Scientist: Which surface of the target, the flagellar hook-basal body protein FliE from Bacillales, does this minibinder cover?

The target is MAIQSITGAMPTTSIQQPEVKAQRTPFEAQQNFSAMLNDAIHQVNQTQKVSDSMTTKLVKGEDVDLHNVMISAQKASIAFNATMEVRNKVVEAYQEIIRMPV

The starting binder is SAREAIERAGRDIREILATAARQILEVSGGDVEAASPTIDEVVRIADATYSALVPGAEEYLAIRNERHHHHQ

The two are predicted to dock like this:
């Protein structure tokens, strides 16, 4: 219903739209989508911040348990890799959808 | 179809998350309390990323459809 409703039953934006024009071309829509994904990915910060903090303490010679530093780095690596895999799957699906014939 | 692409991405993402959750728990020595914050962060980010797919694709298609219909 949603896509068909937009094209058939619902008004389009082409006649009486306000000043919201940031995505008036297909290319601009793709750029906005990429920006939204980058914003979501940047939210994976807390695990990385913990790992960076513990690594910095270790390098400065502060009293940190090397085992815990290693665990925090491993968790950060797994989280980053998983986030990137998810991003790749979403981008693949997006590209497949937008390339479908009209 | 667009529906198939969306559903396949969802299935693949669930597998990615399951694998990541197991790995995080493993490196945490099986300690759920130690693993949960990282797992929750990854799940939250994955949900936000996947949730952008349908609106993003619909926006693109609406713009493409407008360019086919807008000459009035």

Colleague: A long, largely hydrophobic helical surface with polar edges. The binder's first helix follows the target from Q74 to I97, while its second also reaches the regions around target T47 and P26. All structures and binding outcomes here are computed predictions, not measurements.

Scientist: In what direction, if any, would changing the binder by I24->K/A48->R move binding?

Colleague: Downward, in the prediction, so the starting design remains the incumbent. Binder I24 rests against target K75 and I78, whereas lysine only grazes I78, and the new arginine merely brushes target A40 and Q43. Binder T38 also loses its hydrogen bond to target T47. A positive charge near target K75 may be unwelcome, but either change could be responsible.

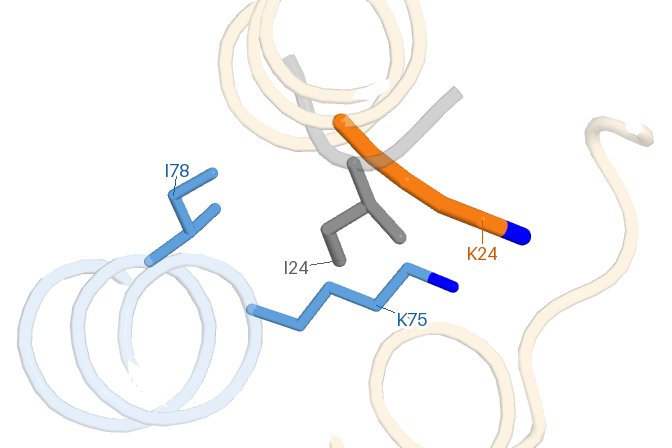
I24->K beside target K75 and I78, with the old side chain gray, the new one orange and target residues blue. Throughout, dashed lines are the polar contacts of just the one model drawn; a bond that most other predictions lack is treated as absent in the text.

Scientist: Is it true that the I63->V candidate binds more poorly than the incumbent?

Colleague: No, predicted binding is comparable, and the change is not kept. Late in the second helix, valine reaches target R24, T25 and P26 just as isoleucine does, so the extra carbon seems dispensable.

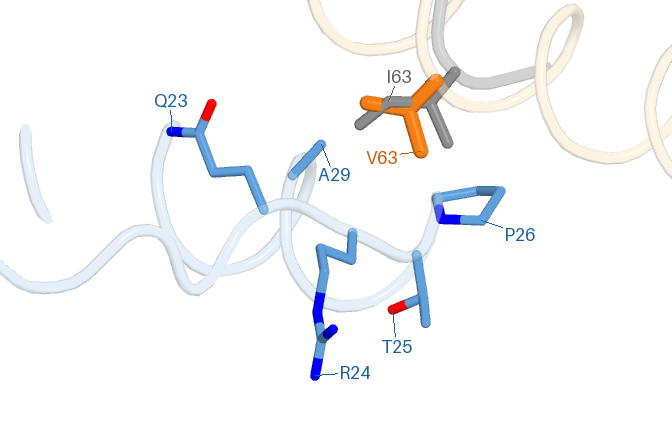
I63->V with target Q23, R24, T25, P26 and A29.

Scientist: Would swapping the incumbent for V42->I/E66->Q improve our binder?

Colleague: No, it is modelled as a lateral move. Either side chain at binder position 42 sits against target A79. Binder E66 only skims target R24, so little is lost when glutamine makes no lasting contact.

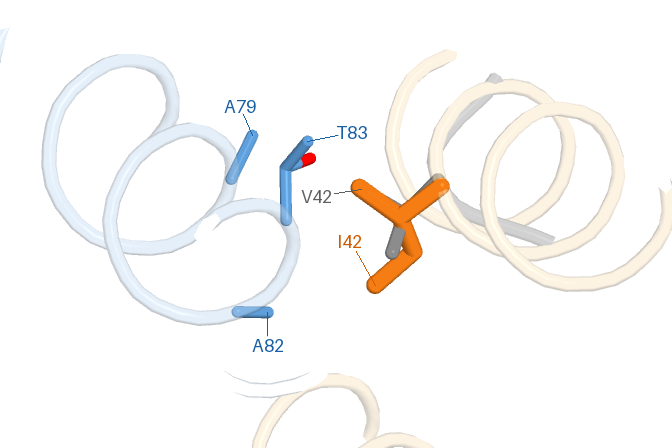
V42->I with target A79, A82 and T83.

Scientist: Which way, if at all, would T49->M move binding?

Colleague: Upward, by prediction, and this becomes the incumbent. Midway along the second helix, threonine touches target L37, V86 and V90. Methionine keeps the first two and adds target A40, T83 and R87, although both it and binder Y50 lose target V90. Its long, flexible, nonpolar side chain probably fills the space between the target's helices better.

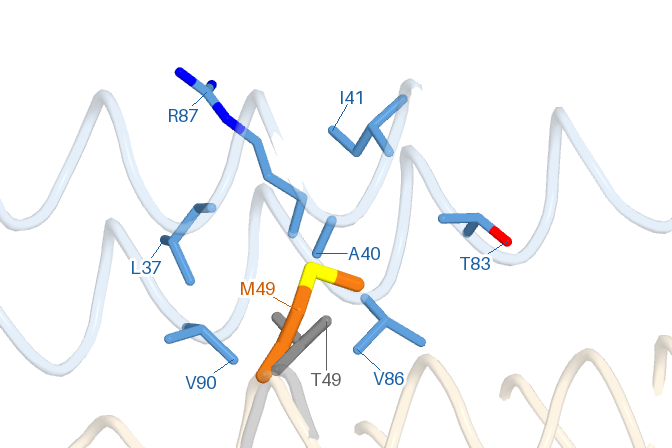
T49->M among target L37, A40, I41, T83, V86, R87 and V90.

Scientist: Am I right to suspect that E41->S/R64->P binds more poorly than this new incumbent?

Colleague: Yes, weaker binding is predicted. Binder E41 hydrogen-bonds to target T47 and the backbone of Q46 and T47, while binder R64 bonds to the backbone of target I98. Neither replacement holds a contact, and binder T38 lets go of target T47. Serine is probably too short, and proline may disturb the helix.

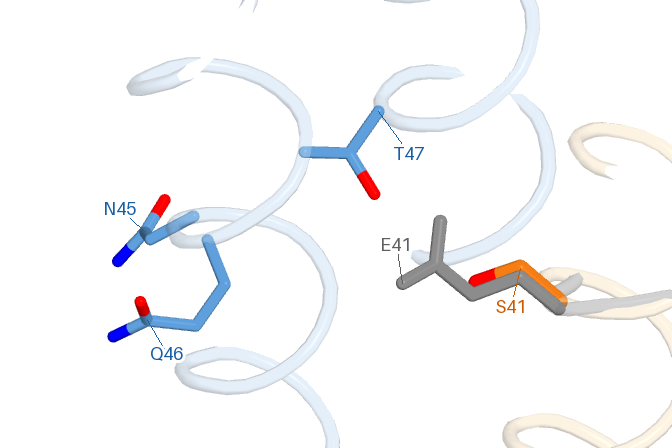
E41->S with target N45, Q46 and T47.

Scientist: Would adopting E41->Q/Y60->W be an improvement?

Colleague: No, a predicted setback. Glutamine loses the glutamate's hydrogen bonds and just brushes target V44, and binder T38 again loses target T47. Tryptophan trades target Q30 for T25 and bonds to the backbone of I98. I suspect the target backbone around T47 prefers a carboxylate, though the larger ring may also cost something.

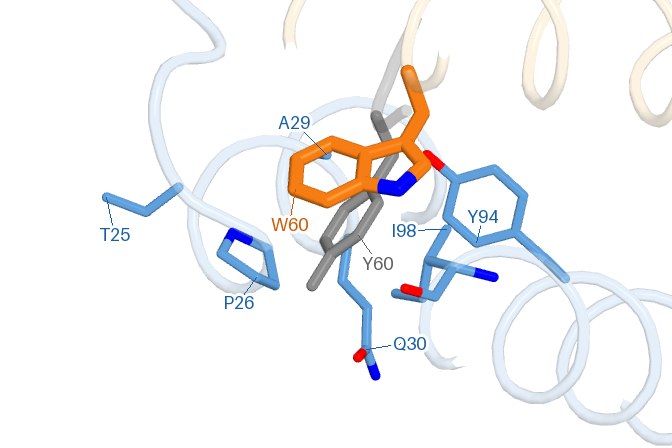
Y60->W with target T25, P26, A29, Q30, Y94 and I98.

Scientist: Where would I45->L take binding?

Colleague: Nowhere; predicted binding stays put. Isoleucine lightly touches target A40, Q43 and T83, and leucine is similarly loose against A40 and T83. Rearranging the same bulk seems to offer nothing.

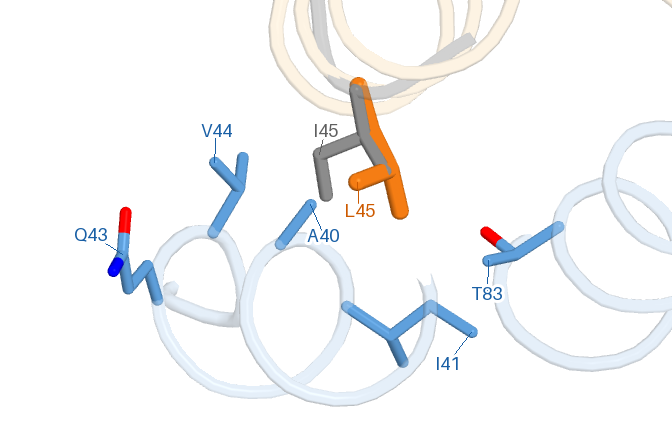
I45->L with target A40, I41, Q43, V44 and T83.

Scientist: Is I45->A/I63->V a poorer binder than the incumbent?

Colleague: No, it is predicted to bind more strongly, and both changes carry forward alongside T49->M. Alanine only skims target A40, Q43, V44 and T83, while valine keeps target T25 and P26 but loses R24. These contacts don't explain the gain. Since I63->V alone is neutral in the starting design, less bulk at binder position 45 may help the helices settle together, but that alanine is never tried alone.

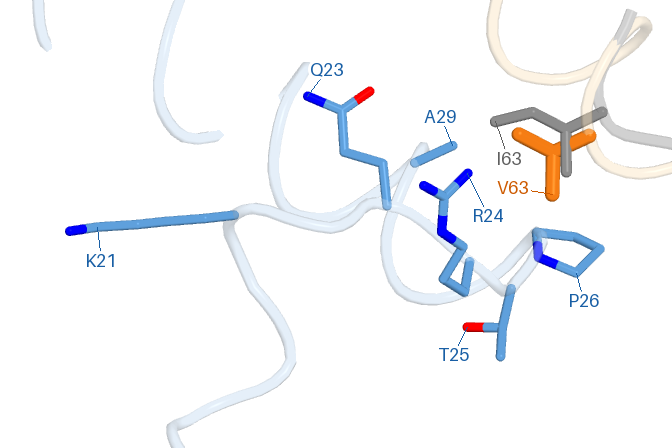
I63->V with target K21, Q23, R24, T25, P26 and A29.

Scientist: Would replacing that incumbent with E41->K/Y60->K help?

Colleague: No, the predicted setback is large, and the binder shifts on the target. Binder K41 keeps a hydrogen bond to target T47 but loses the backbone bonds, and binder T38 loses its hold there. Binder K60 abandons the tyrosine's packing against target P26, A29, Q30 and I98. Reversing a charge and removing a ring plausibly loosens two separate anchors.

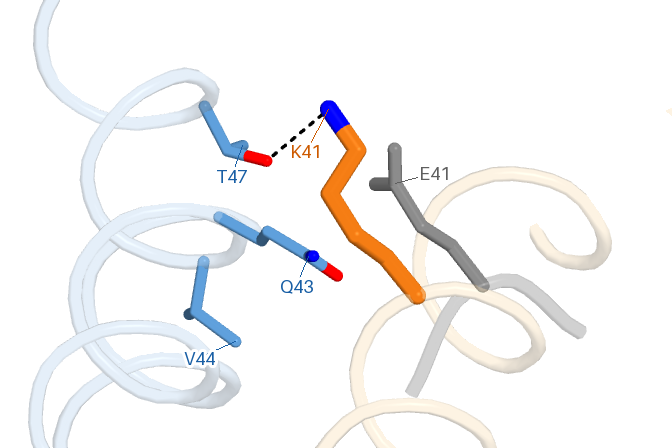
E41->K with target Q43, V44 and T47, the old binder laid onto the new pose.

Scientist: In what direction would H68->N push binding?

Colleague: In neither, according to the prediction. This position lies near the binder's end, where neither histidine nor asparagine keeps in touch with the target.

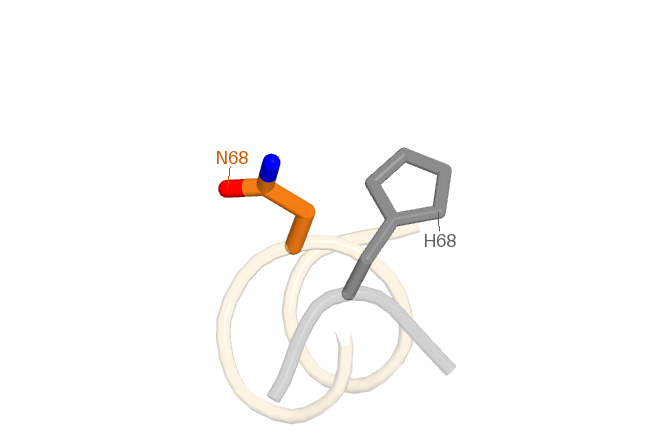
H68->N, with no target residue near enough to draw.

Scientist: Should I expect G56->M to bind more poorly?

Colleague: No, computed binding is similar. Glycine in the second helix scarcely meets target F33 and Y94, whereas methionine lies against target N32 and F33. The added contact brings no clear benefit, so glycine stays.

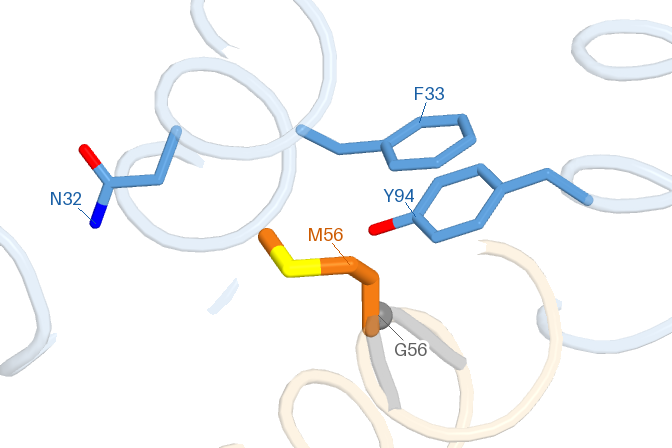
G56->M with target N32, F33 and Y94.

Scientist: Would the I13->F candidate be a step up?

Colleague: No, a predicted step sideways. Both side chains lean on target V86 from the first helix, so the ring finds no new partner. Elsewhere, binder M49 gains target T83 while binder I16 loses target K89.

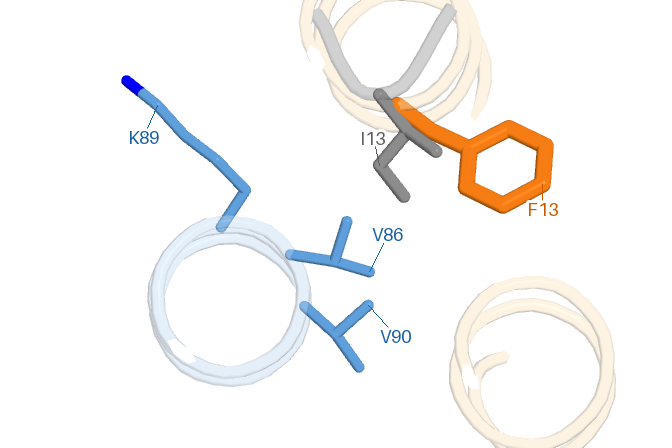
I13->F with target V86, K89 and V90.

Scientist: Would A48->S move binding up or down?

Colleague: It is expected to stay level. Alanine sits at the fringe of target A40 and Q43, and serine only grazes A40, with no hydrogen bond to the target for its hydroxyl.

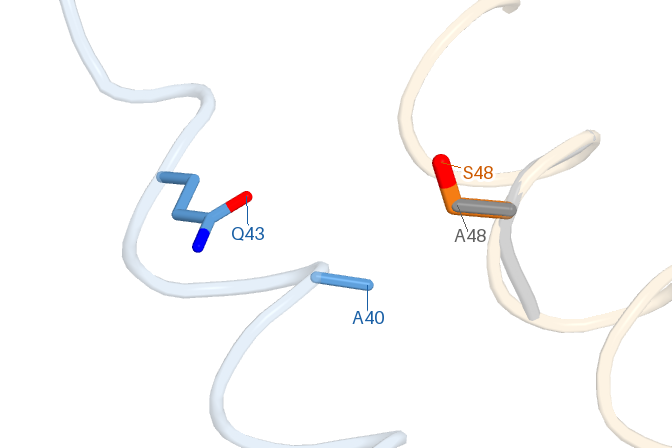
A48->S with target A40 and Q43.

Scientist: Is it true that A5->V/V63->I weakens binding?

Colleague: No, the two designs are predicted to bind comparably. Binder V5 adds target A93 to the existing E96 and I97 contacts, and binder I63 regains target R24. Slightly more packing in these places does not displace the incumbent.

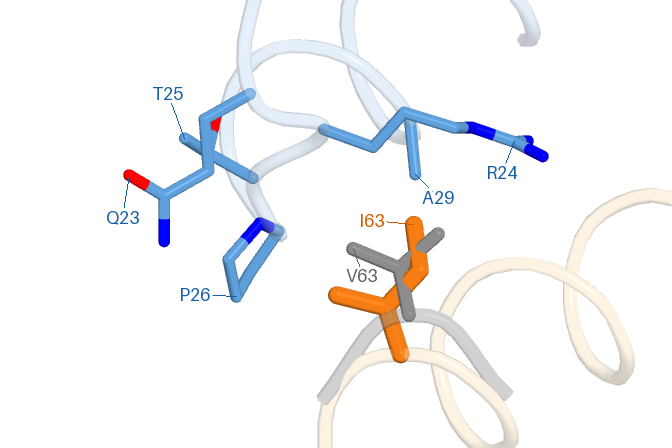
V63->I with target Q23, R24, T25, P26 and A29.

Scientist: Would we gain by switching to L53->F/R64->Y?

Colleague: No, we lose ground in the prediction. Phenylalanine keeps target V90, A93 and Y94 and adds F33 and I97. Tyrosine gives up the bond to the backbone of target I98 and touches V102 instead. The phenylalanine ring might crowd a site that leucine already fits, but this pair cannot establish that.

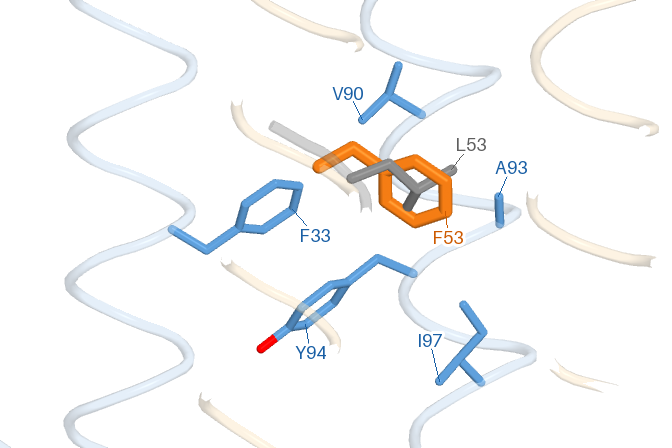
L53->F with target F33, V90, A93, Y94 and I97.

Scientist: And which way would S28->A/R64->Y move binding?

Colleague: Neither way, as modelled. Alanine drops serine's faint contacts with target I71 and K75. Tyrosine again loses the bond to target I98, this time resting on P26, while binder R67 gains a bond to the backbone of target R24. Tyrosine is tolerated here, which points tentatively to L53->F in the previous candidate.

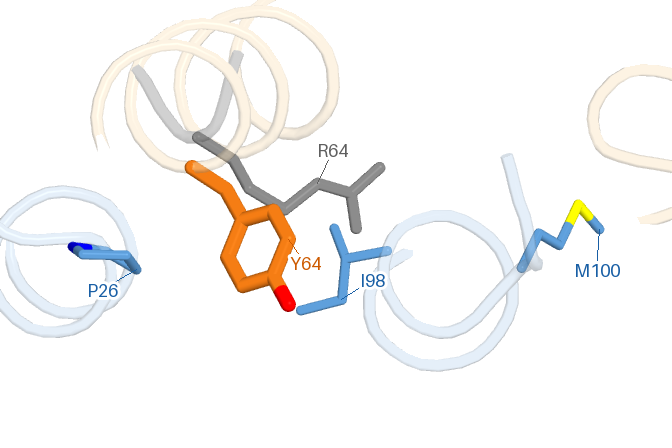
R64->Y with target P26, I98 and M100.

Scientist: Does R64->I on its own bind more poorly than the incumbent?

Colleague: No, predicted binding is much the same. Isoleucine exchanges the bond to target I98 for packing against P26, and binder E59 picks up target A29 and a hydrogen bond to N32. The arginine stays, but its bond appears replaceable.

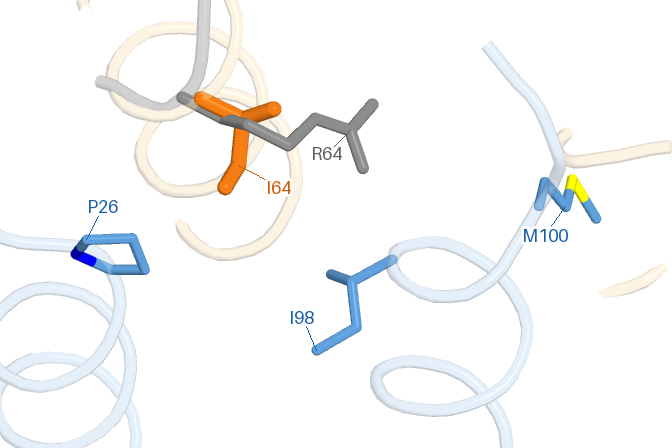
R64->I with target P26, I98 and M100.

Scientist: Would trading the incumbent for M49->W/V63->L improve matters?

Colleague: No, it is computed to be a setback. Tryptophan retains methionine's current partners, target L37, I41, V86 and R87, adds A40, T83 and V90, and bonds to the backbone of L37. Leucine adds target R24, while binder Y60 loses target A29. The richer contacts don't explain the decline. The rigid ring may be too bulky, although leucine could share the blame.

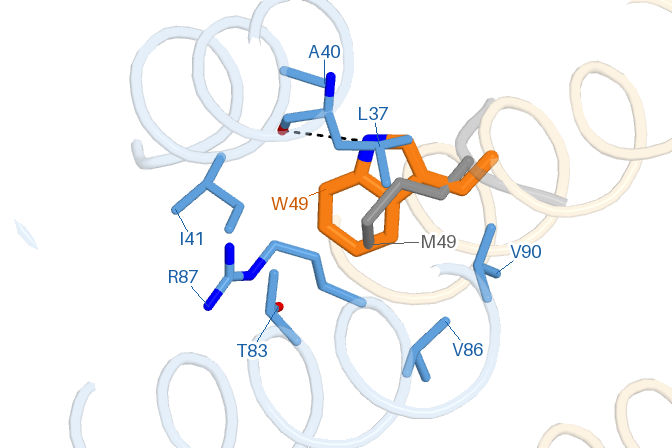
M49->W among target L37, A40, I41, T83, V86, R87 and V90.

Scientist: In what direction, if any, would A34->E move binding?

Colleague: None; predicted binding holds steady. Early in the second helix, glutamate keeps this position's backbone hydrogen bond to target K75 and adds a salt bridge to it, while binder A2 loses target M100. The attraction may only repay the cost of drawing the charges away from water.

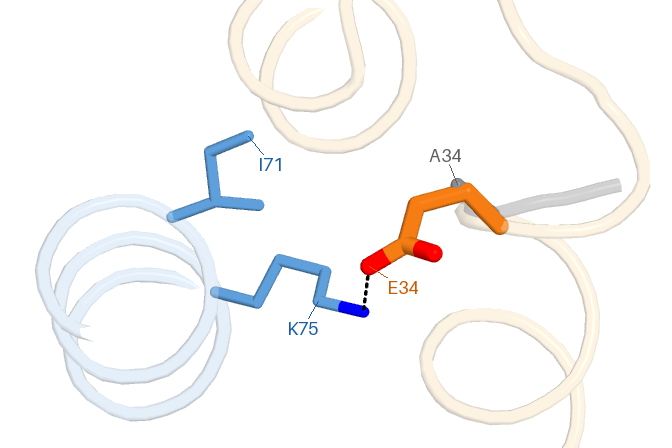
A34->E with target I71 and K75.

Scientist: So which design comes out best?

Colleague: The incumbent carrying I45->A/T49->M/I63->V. It is predicted to bind better than the starting design, and its interface is modelled with confidence.

Its sequence is SAREAIERAGRDIREILATAARQILEVSGGDVEAASPTIDEVVRAADAMYSALVPGAEEYLAVRNERHHHHQ

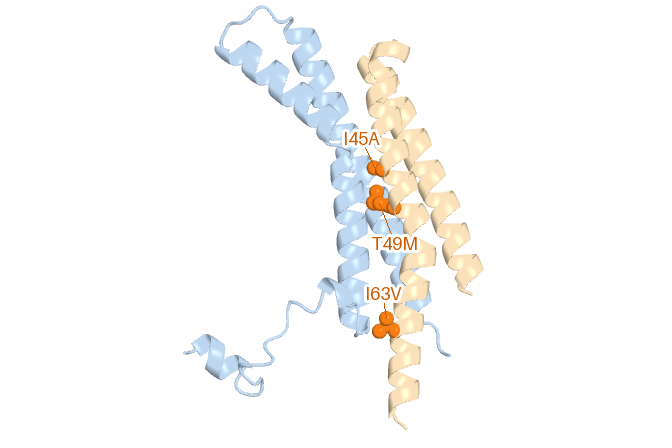
The final complex, with the target pale blue, the binder pale orange and the side chains from I45->A/T49->M/I63->V as orange spheres.

Scientist: What does this target want from a binder?

Colleague: The predictions favor a hydrophobic center with well-sized side chains. The clearest case is flexible methionine at binder position 49, reaching target L37, I41, V86 and R87. The best design combines it with small alanine at binder position 45 and leucine at 53, the latter against target V90, A93 and Y94. Valine or isoleucine serves at binder position 63.

On either side, they favor glutamate at binder position 41, which joins binder T38 in hydrogen-bonding to target T47, and tyrosine at binder position 60, between target P26 and I98. Both preferences are inferred from paired changes. The first helix supplies nonpolar I13, I16 and I24 along the target's I78 to V86 stretch, plus salt bridges from binder R8 and D12 to target E96 and K89, which no candidate tests.

The predictions argue against replacing binder E41, putting lysine at binder position 24 or 60, or placing large rings at 49 or 53, though each of those also comes with a second change. Extra contacts at the margins, as at binder positions 34 and 56, leave predicted binding about where it is.